Mutating a nanobody against a DUF6916 family protein

The target is a DUF6916 family protein from uncultured Litoreibacter sp.: MFDFEPDHFEQIIGQQVLVSDGQNQLTLIVEDVKIRDKGPATSSLGAPATPSGFRQSFSVGLRGPVDPILPDRVCQMELPRFGVHELFISPYSADDAGTYYEIVFA

The starting binder is a nanobody, numbered sequentially along its chain: QVQLQESGGGLVQAGGSLRLSCAVSGSNVRIRLADWYRQAPGKQRELVASLVNGQGPEYADSVKGRFTITRDNAKNTVYLQMNSLKPEDTAVYYCHAYVFNFGPPLSRGDYWGQGTQVTVSS

This is the structural model for those sequences.
């Protein structure tokens, strides 16, 4: 598995990714990257305080069409610059403008 | 409503074992990430074990080889198997989970249990 870091996804914010769950094929837009706090202390400049033995945790937010809704599962994703990967994607919100997804890395 | 309930804590002799459980309640919910933290009196809460979908488990150096985090997706339950317990493992252990609710409506959030006491006597 490619060892993703937050800056990999930060490079493609606003860009399209192609996603397949085996039944549906959708285009999603990468919207944001958020660092997840895992330790008792983190520096204001990043995660040098990630506890020993643990990877930096982060989330990637994506937006897709209102329907169809991708299920909570591993999907094949074609990423600009980074190729095809299998990533666990989950819908977390929906409105009249779209359905919103998250990929969680730890 | 999503709630986390820890169990399995107690008093144990050094060298003994305990298995902690963390049951995640709610209809139509899935755990994306689960952690165990611990906090000894007068110390900061520390991350002990972490498990994310699609990735292998990770552990604090102080517990590697002794503790194992697992989960049962059918039961929405996370476990911490603690072997070769030492007095320094004495702490309140907290379950944390990042939970997705597929509703409707869709939602997600971080949830914490109330904690379960583990006391290891020498």
């Amino acid at each position: 598995m490619f060892d993703f870091e937050p800056d990999h996804f930060e490079q493609i914010i606003g860009q399209q990714v192609l996603v397949s769950d085996g039944q549906n094929q959708l285009t999603l837009i990468v919207e944001d990257v958020k660092i997840r706090d895992k330790g008792p202390a983190t520096s204001s400049l990043g995660a040098p305080a990630t506890p020993s033995g643990f990877r930096q945790s982060f989330s990637v937010g994506l937006r897709g069409p209102v329907d169809p809704i991708l299920p909570d599962r591993v999907c094949q994703m074609e990423l600009p610059r980074f190729g095809v990967h299998e990533l666990f994607i989950s819908p977390y919100s929906a409105d009249d403008a779209g359905t919103y997804y998250e990929i969680v890395f730890a | 409503q999503v709630q986390l309930q820890e169990s399995g804590g107690g008093l144990v002799q050094a060298g003994g074992s305990l298995r902690l459980s963390c049951a995640v309640s709610g209809s139509n919910v899935r755990i994306r990430l689960a952690d165990w933290y611990r906090q000894a009196p007068g110390k900061q809460r520390e991350l002990v074990a972490s498990l994310v979908n699609g990735q292998g488990p990770e552990y604090a150096d102080s517990v590697k080889g002794r503790f194992t985090i697992t989960r049962d997706n059918a039961k929405n339950t996370v476990y911490l198997q603690m072997n070769s317990l030492k007095p320094e493992d004495t702490a309140v252990y907290y379950c944390h989970a990042y939970v997705f609710n597929f509703g409707p409506p869709l939602s997600r959030g971080d949830y914490w249990g109330q904690g379960t006491q583990v006391t290891v006597s020498s």

All structures and effects on binding described here are computed predictions, with no laboratory measurement behind them.

What should we expect from mutating the binder's glycine 56 to serine? Stronger predicted binding, so this variant becomes the running best. Neither residue at this CDR2 position keeps in contact with the target, so the contacts don't explain the gain. Serine may help by making the loop less flexible.

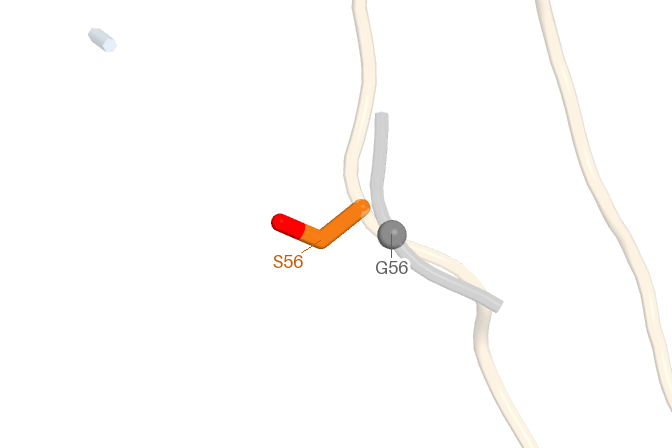
Glycine 56 to serine, with no target residue near enough to draw; close-ups show old side chains in gray, new ones in orange and target residues in blue. Each close-up shows one of several predicted models, with close polar atoms joined by dashes; some don't hold up in repeat predictions, and the text doesn't count them.

Does the binder hold on as well with arginine 32 to asparagine in CDR1 and leucine 106 to tyrosine in CDR3? No, its predicted grip weakens, and both are dropped. Asn32 keeps the hydrogen bond to the target's Ser90 but loses the salt bridge to Asp72 and contact with Phe88. Tyr106 trades the target's Pro91 for Ala94. The lost charge is a plausible cause, though either mutation could be responsible.

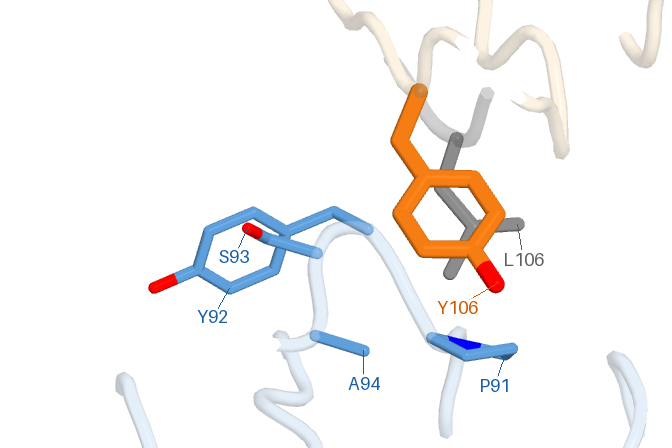
Leucine 106 to tyrosine, beside the target's Pro91, Tyr92, Ser93 and Ala94.

Should we worry about phenylalanine 100 to threonine and phenylalanine 102 to leucine, both in CDR3? Yes, binding is predicted to worsen sharply. Phe100 lies against the target's Ser90, Tyr92 and Glu102, whereas threonine only grazes Ser90 and Pro91. Leu102 still meets the target's Asp72 but loses Pro91. The smaller side chains probably leave this surface poorly covered.

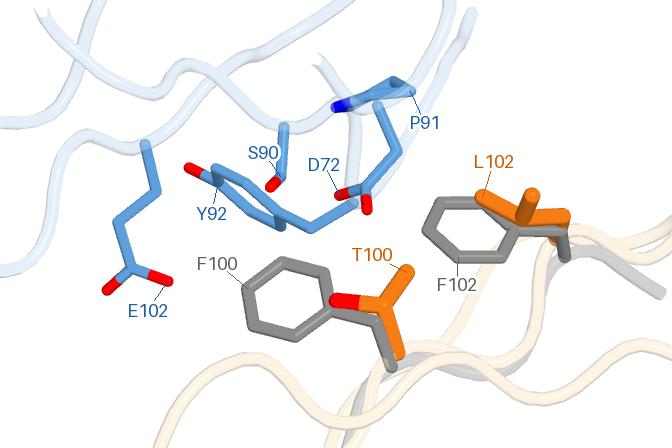
Phenylalanine 100 to threonine and phenylalanine 102 to leucine, with the target's Asp72, Ser90, Pro91, Tyr92 and Glu102.

How do arginine 32 to leucine and, in CDR2, serine 50 to valine affect the bound state? It is strongly destabilised in the prediction. Leucine can form neither arginine's salt bridge to the target's Asp72 nor its hydrogen bond to Ser90, and retains only Val104. Val50 touches the target's Phe54 as serine does, while CDR3 loses contact with Pro91. Suspicion again falls on the missing charge, without clearing the valine.

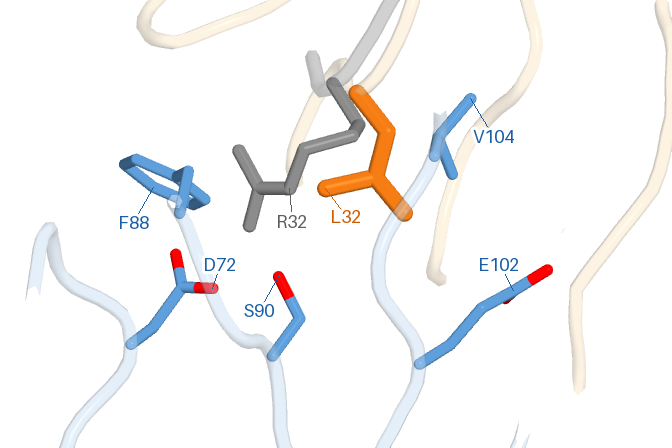
Arginine 32 to leucine, among the target's Asp72, Phe88, Ser90, Glu102 and Val104.

What would valine 52 to alanine and glutamate 58 to leucine do in CDR2? Expect stronger binding; both join the running best. Ala52 keeps the target's Ala106 and releases Val104. Leu58 gives up a salt bridge to the target's Lys38 and a hydrogen bond to the Arg55 backbone, but stays against Phe54 and Arg55. Elsewhere, the binder's Leu33 reaches Ala106 and its Gln55 hydrogen-bonds to Arg55. A nonpolar neighbour may suit the Phe54 ring better than a charge, though the credit cannot be divided.

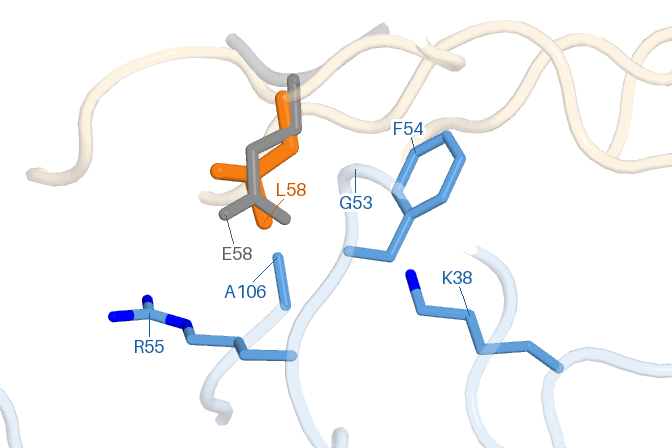
Glutamate 58 to leucine, near the target's Lys38, Gly53, Phe54, Arg55 and Ala106.

Is the hold as good with arginine 30 to isoleucine in CDR1 and tyrosine 59 to leucine in CDR2? No, it is predicted to be weaker. Arg30 forms a salt bridge with the target's Asp72, which isoleucine merely brushes. Position 59 only skims the target's loop around Phe54 with either residue, making the lost bridge the more visible cost.

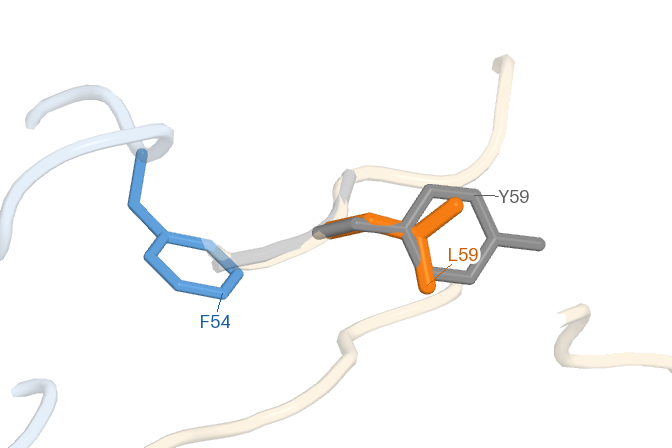
Tyrosine 59 to leucine, next to the target's Phe54.

Is there cause for concern in glutamine 55 to phenylalanine in CDR2, together with tyrosine 98 to aspartate in CDR3? Yes, predicted binding is far worse, and the binder cannot be placed reliably. In the running best, Gln55 hydrogen-bonds to the target's Arg55 and the backbone of Val104 and Ala106, which a phenylalanine side chain cannot do. Tyr98 rests against the target's Arg36, Glu102 and Val104 and hydrogen-bonds to Glu102, which aspartate might repel.

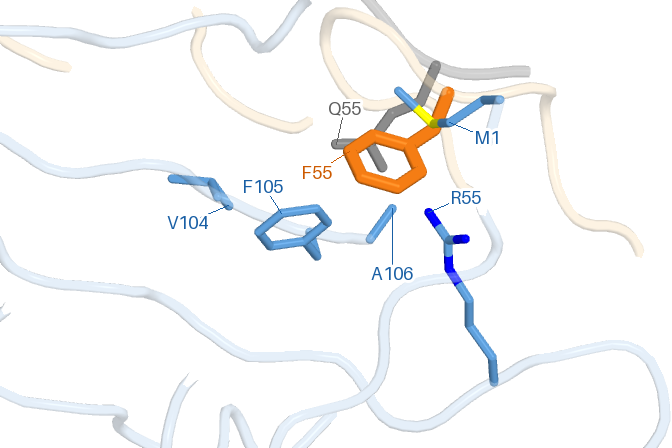
Glutamine 55 to phenylalanine, laid onto the earlier design's pose, with the target's Met1, Arg55, Val104, Phe105 and Ala106.

What happens to the bound state with serine 50 to glutamine and tyrosine 98 to glutamine? It is predicted to be greatly destabilised, again with no trustworthy placement. Ser50 hydrogen-bonds to the target's Lys38 beside Phe54, where a longer residue may not fit. Gln98 could still form hydrogen bonds but lacks tyrosine's broad ring. Either change could account for the result.

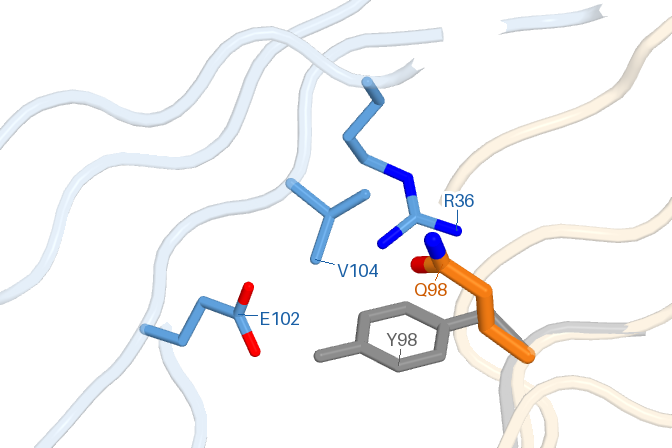
Tyrosine 98 to glutamine, laid onto the earlier design's pose, with the target's Arg36, Glu102 and Val104.

What would you expect from phenylalanine 100 to tyrosine? Roughly unchanged predicted binding, so the running best stands. The ring stays against the target's Ser90 and Tyr92, gaining a hydrogen bond to Glu102 and losing Pro91. The new bond may only repay the cost of taking these polar groups out of water.

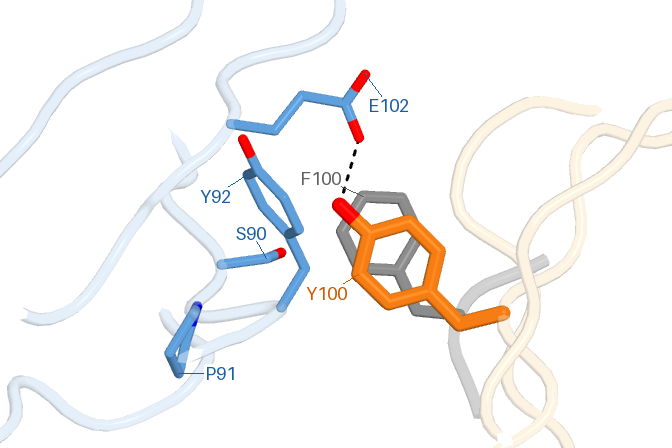
Phenylalanine 100 to tyrosine, with the target's Ser90, Pro91, Tyr92 and Glu102.

Does the leucine 106 to isoleucine variant hold on as well as before? Yes, about as well in the prediction, and leucine stays. Leucine meets the target's Pro91, Tyr92 and Ser93, while isoleucine just grazes Tyr92. The binder's Phe102 also lets go of Asp72 and Pro91, so these contacts seem dispensable here.

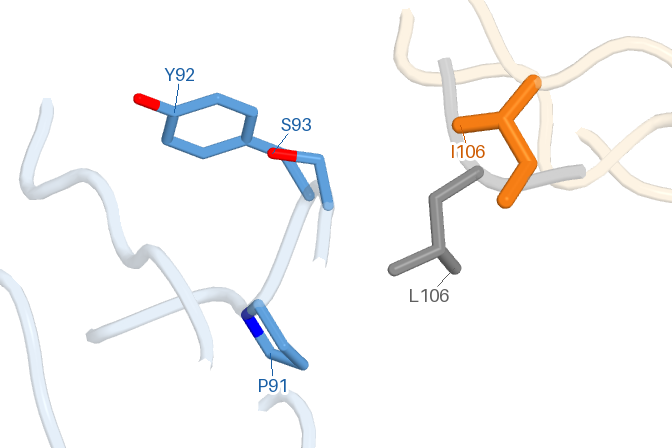
Leucine 106 to isoleucine, beside the target's Pro91, Tyr92 and Ser93.

Should arginine 32 to lysine, combined with phenylalanine 100 to tyrosine, worry us? No, the pair is predicted to enhance binding, and both enter the running best. Lys32 preserves the salt bridge to the target's Asp72 and the hydrogen bond to Ser90, while leaving Phe88. Tyr100 again bonds to the target's Glu102. Since tyrosine alone made little difference, the gain appears to need lysine, by itself or in partnership. Perhaps its slimmer tip fits better near the tyrosine.

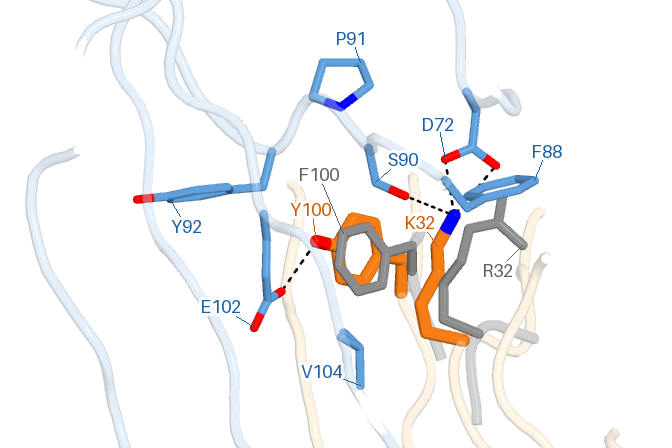
Arginine 32 to lysine and phenylalanine 100 to tyrosine, with target residues including Asp72, Ser90, Tyr92 and Glu102.

How would you characterise the effect of leucine 106 to glycine? The modelled bound state is destabilised. Glycine scarcely reaches the target's Tyr92, and the binder's Tyr100 leaves Tyr92 and Glu102 for Asp72, while Lys32 loses its salt bridge there. Isoleucine was tolerated earlier despite little contact, so a substantial side chain here may serve mainly to keep CDR3 in shape.

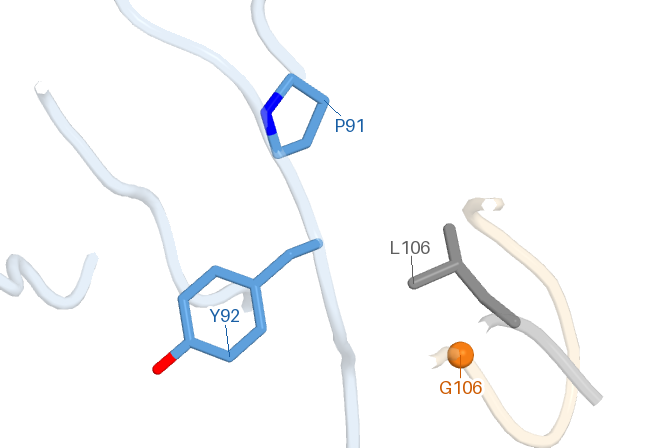
Leucine 106 to glycine, beside the target's Pro91 and Tyr92.

What should tyrosine 100 to alanine and arginine 108 to lysine do in CDR3? Expect weaker binding. Ala100 has no lasting contact with the target, whereas Lys108 preserves arginine's contact with the target's Tyr92 and salt bridge to Glu102. The binder's Lys32 switches from Asp72 to Glu102. The missing ring is the likelier cause, though it is not tried alone here.

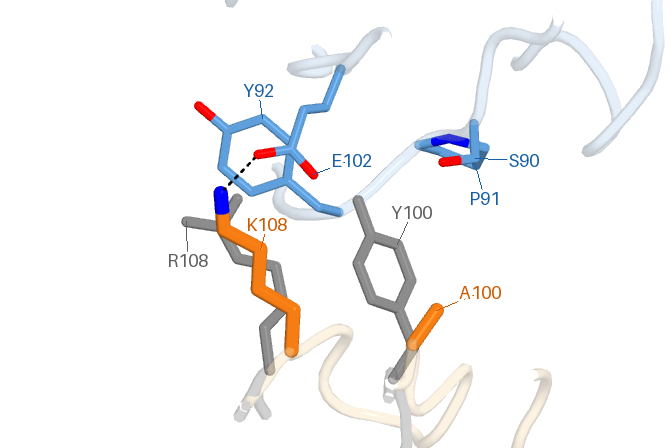
Tyrosine 100 to alanine and arginine 108 to lysine, with the target's Ser90, Pro91, Tyr92 and Glu102.

Does the binder keep its grip with tyrosine 59 to lysine and tyrosine 98 to arginine? No, it is predicted to hold less well. Position 59 remains marginal. Arg98 makes a salt bridge to the target's Glu102 but loses tyrosine's contacts with Arg36 and Val104, and the target's Arg36 exchanges the binder's Asp110 for Asp35. A charge seems an incomplete substitute for the ring.

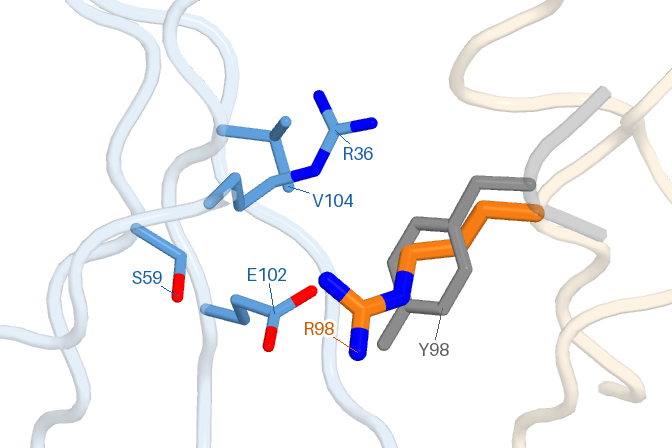
Tyrosine 98 to arginine, with the target's Arg36, Ser59, Glu102 and Val104.

Need we be wary of asparagine 53 to tryptophan in CDR2? Yes, predicted binding falls steeply. Both residues touch the target's Phe88, so the contacts offer no explanation. The large ring may crowd the site or strain the loop.

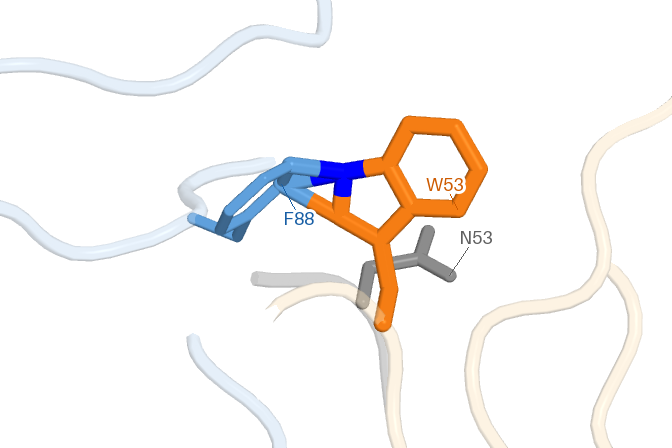
Asparagine 53 to tryptophan, next to the target's Phe88.

What is the impact of tyrosine 100 to proline on the bound state? It is heavily destabilised in the prediction. Proline loses the target's Ser90 and Tyr92 and only brushes Glu102, and the binder's Phe102 meeting Tyr92 does not compensate. As with threonine and alanine, the aromatic ring is gone, and proline may also distort the backbone.

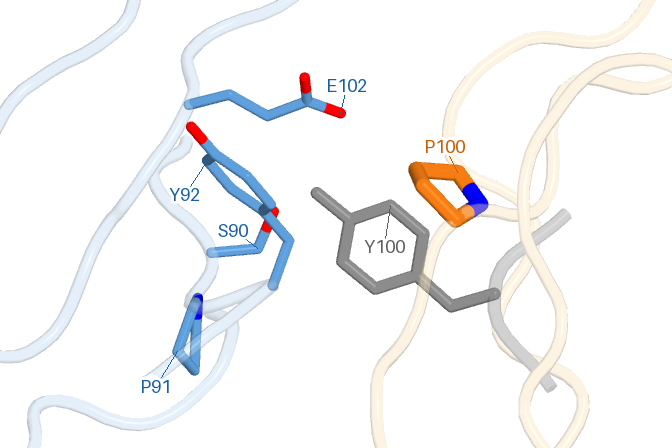
Tyrosine 100 to proline, with the target's Ser90, Pro91, Tyr92 and Glu102.

The overall best design carries arginine 32 to lysine, valine 52 to alanine, glycine 56 to serine, glutamate 58 to leucine and phenylalanine 100 to tyrosine. It is predicted to bind far better than the starting nanobody, with a confidently modelled interface.

Its sequence is: QVQLQESGGGLVQAGGSLRLSCAVSGSNVRIKLADWYRQAPGKQRELVASLANGQSPLYADSVKGRFTITRDNAKNTVYLQMNSLKPEDTAVYYCHAYVYNFGPPLSRGDYWGQGTQVTVSS

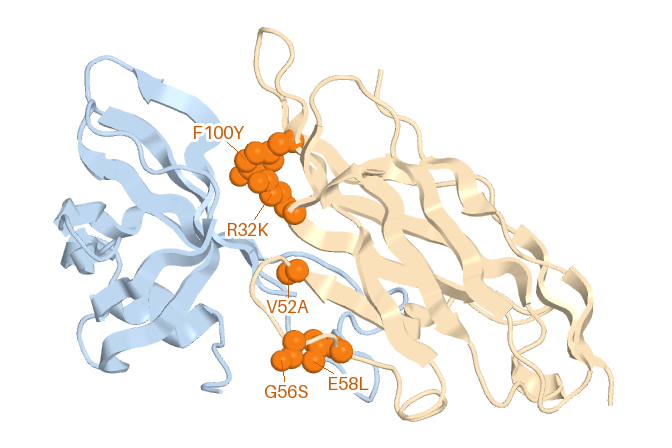
The final complex, with the target in pale blue, the binder in pale orange and the side chains that differ from the start as orange spheres.

The predictions favor aromatic rings in the binder's CDR3: tyrosine at 98 across the target's Arg36, Glu102 and Val104, and tyrosine or phenylalanine at 100 against Ser90 and Tyr92. They favor positive residues at binder positions 30 and 32 facing the target's Asp72, with lysine preferred at 32 alongside Tyr100. The binder's Arg108 and Asp110 add salt bridges to the target's Glu102 and Arg36, and position 106 suits leucine or isoleucine.

In CDR2, the favored combination is Ser50 by the target's Lys38, a small Ala52 by Ala106, Asn53 by Phe88, Gln55 bonding to the backbone at the target's end, Ser56, and a nonpolar Leu58 against Phe54. Much of this evidence comes from paired mutations, but the predictions argue against removing the ring at binder position 98 or 100, neutralising 30 or 32, and placing tryptophan at 53 or glycine at 106.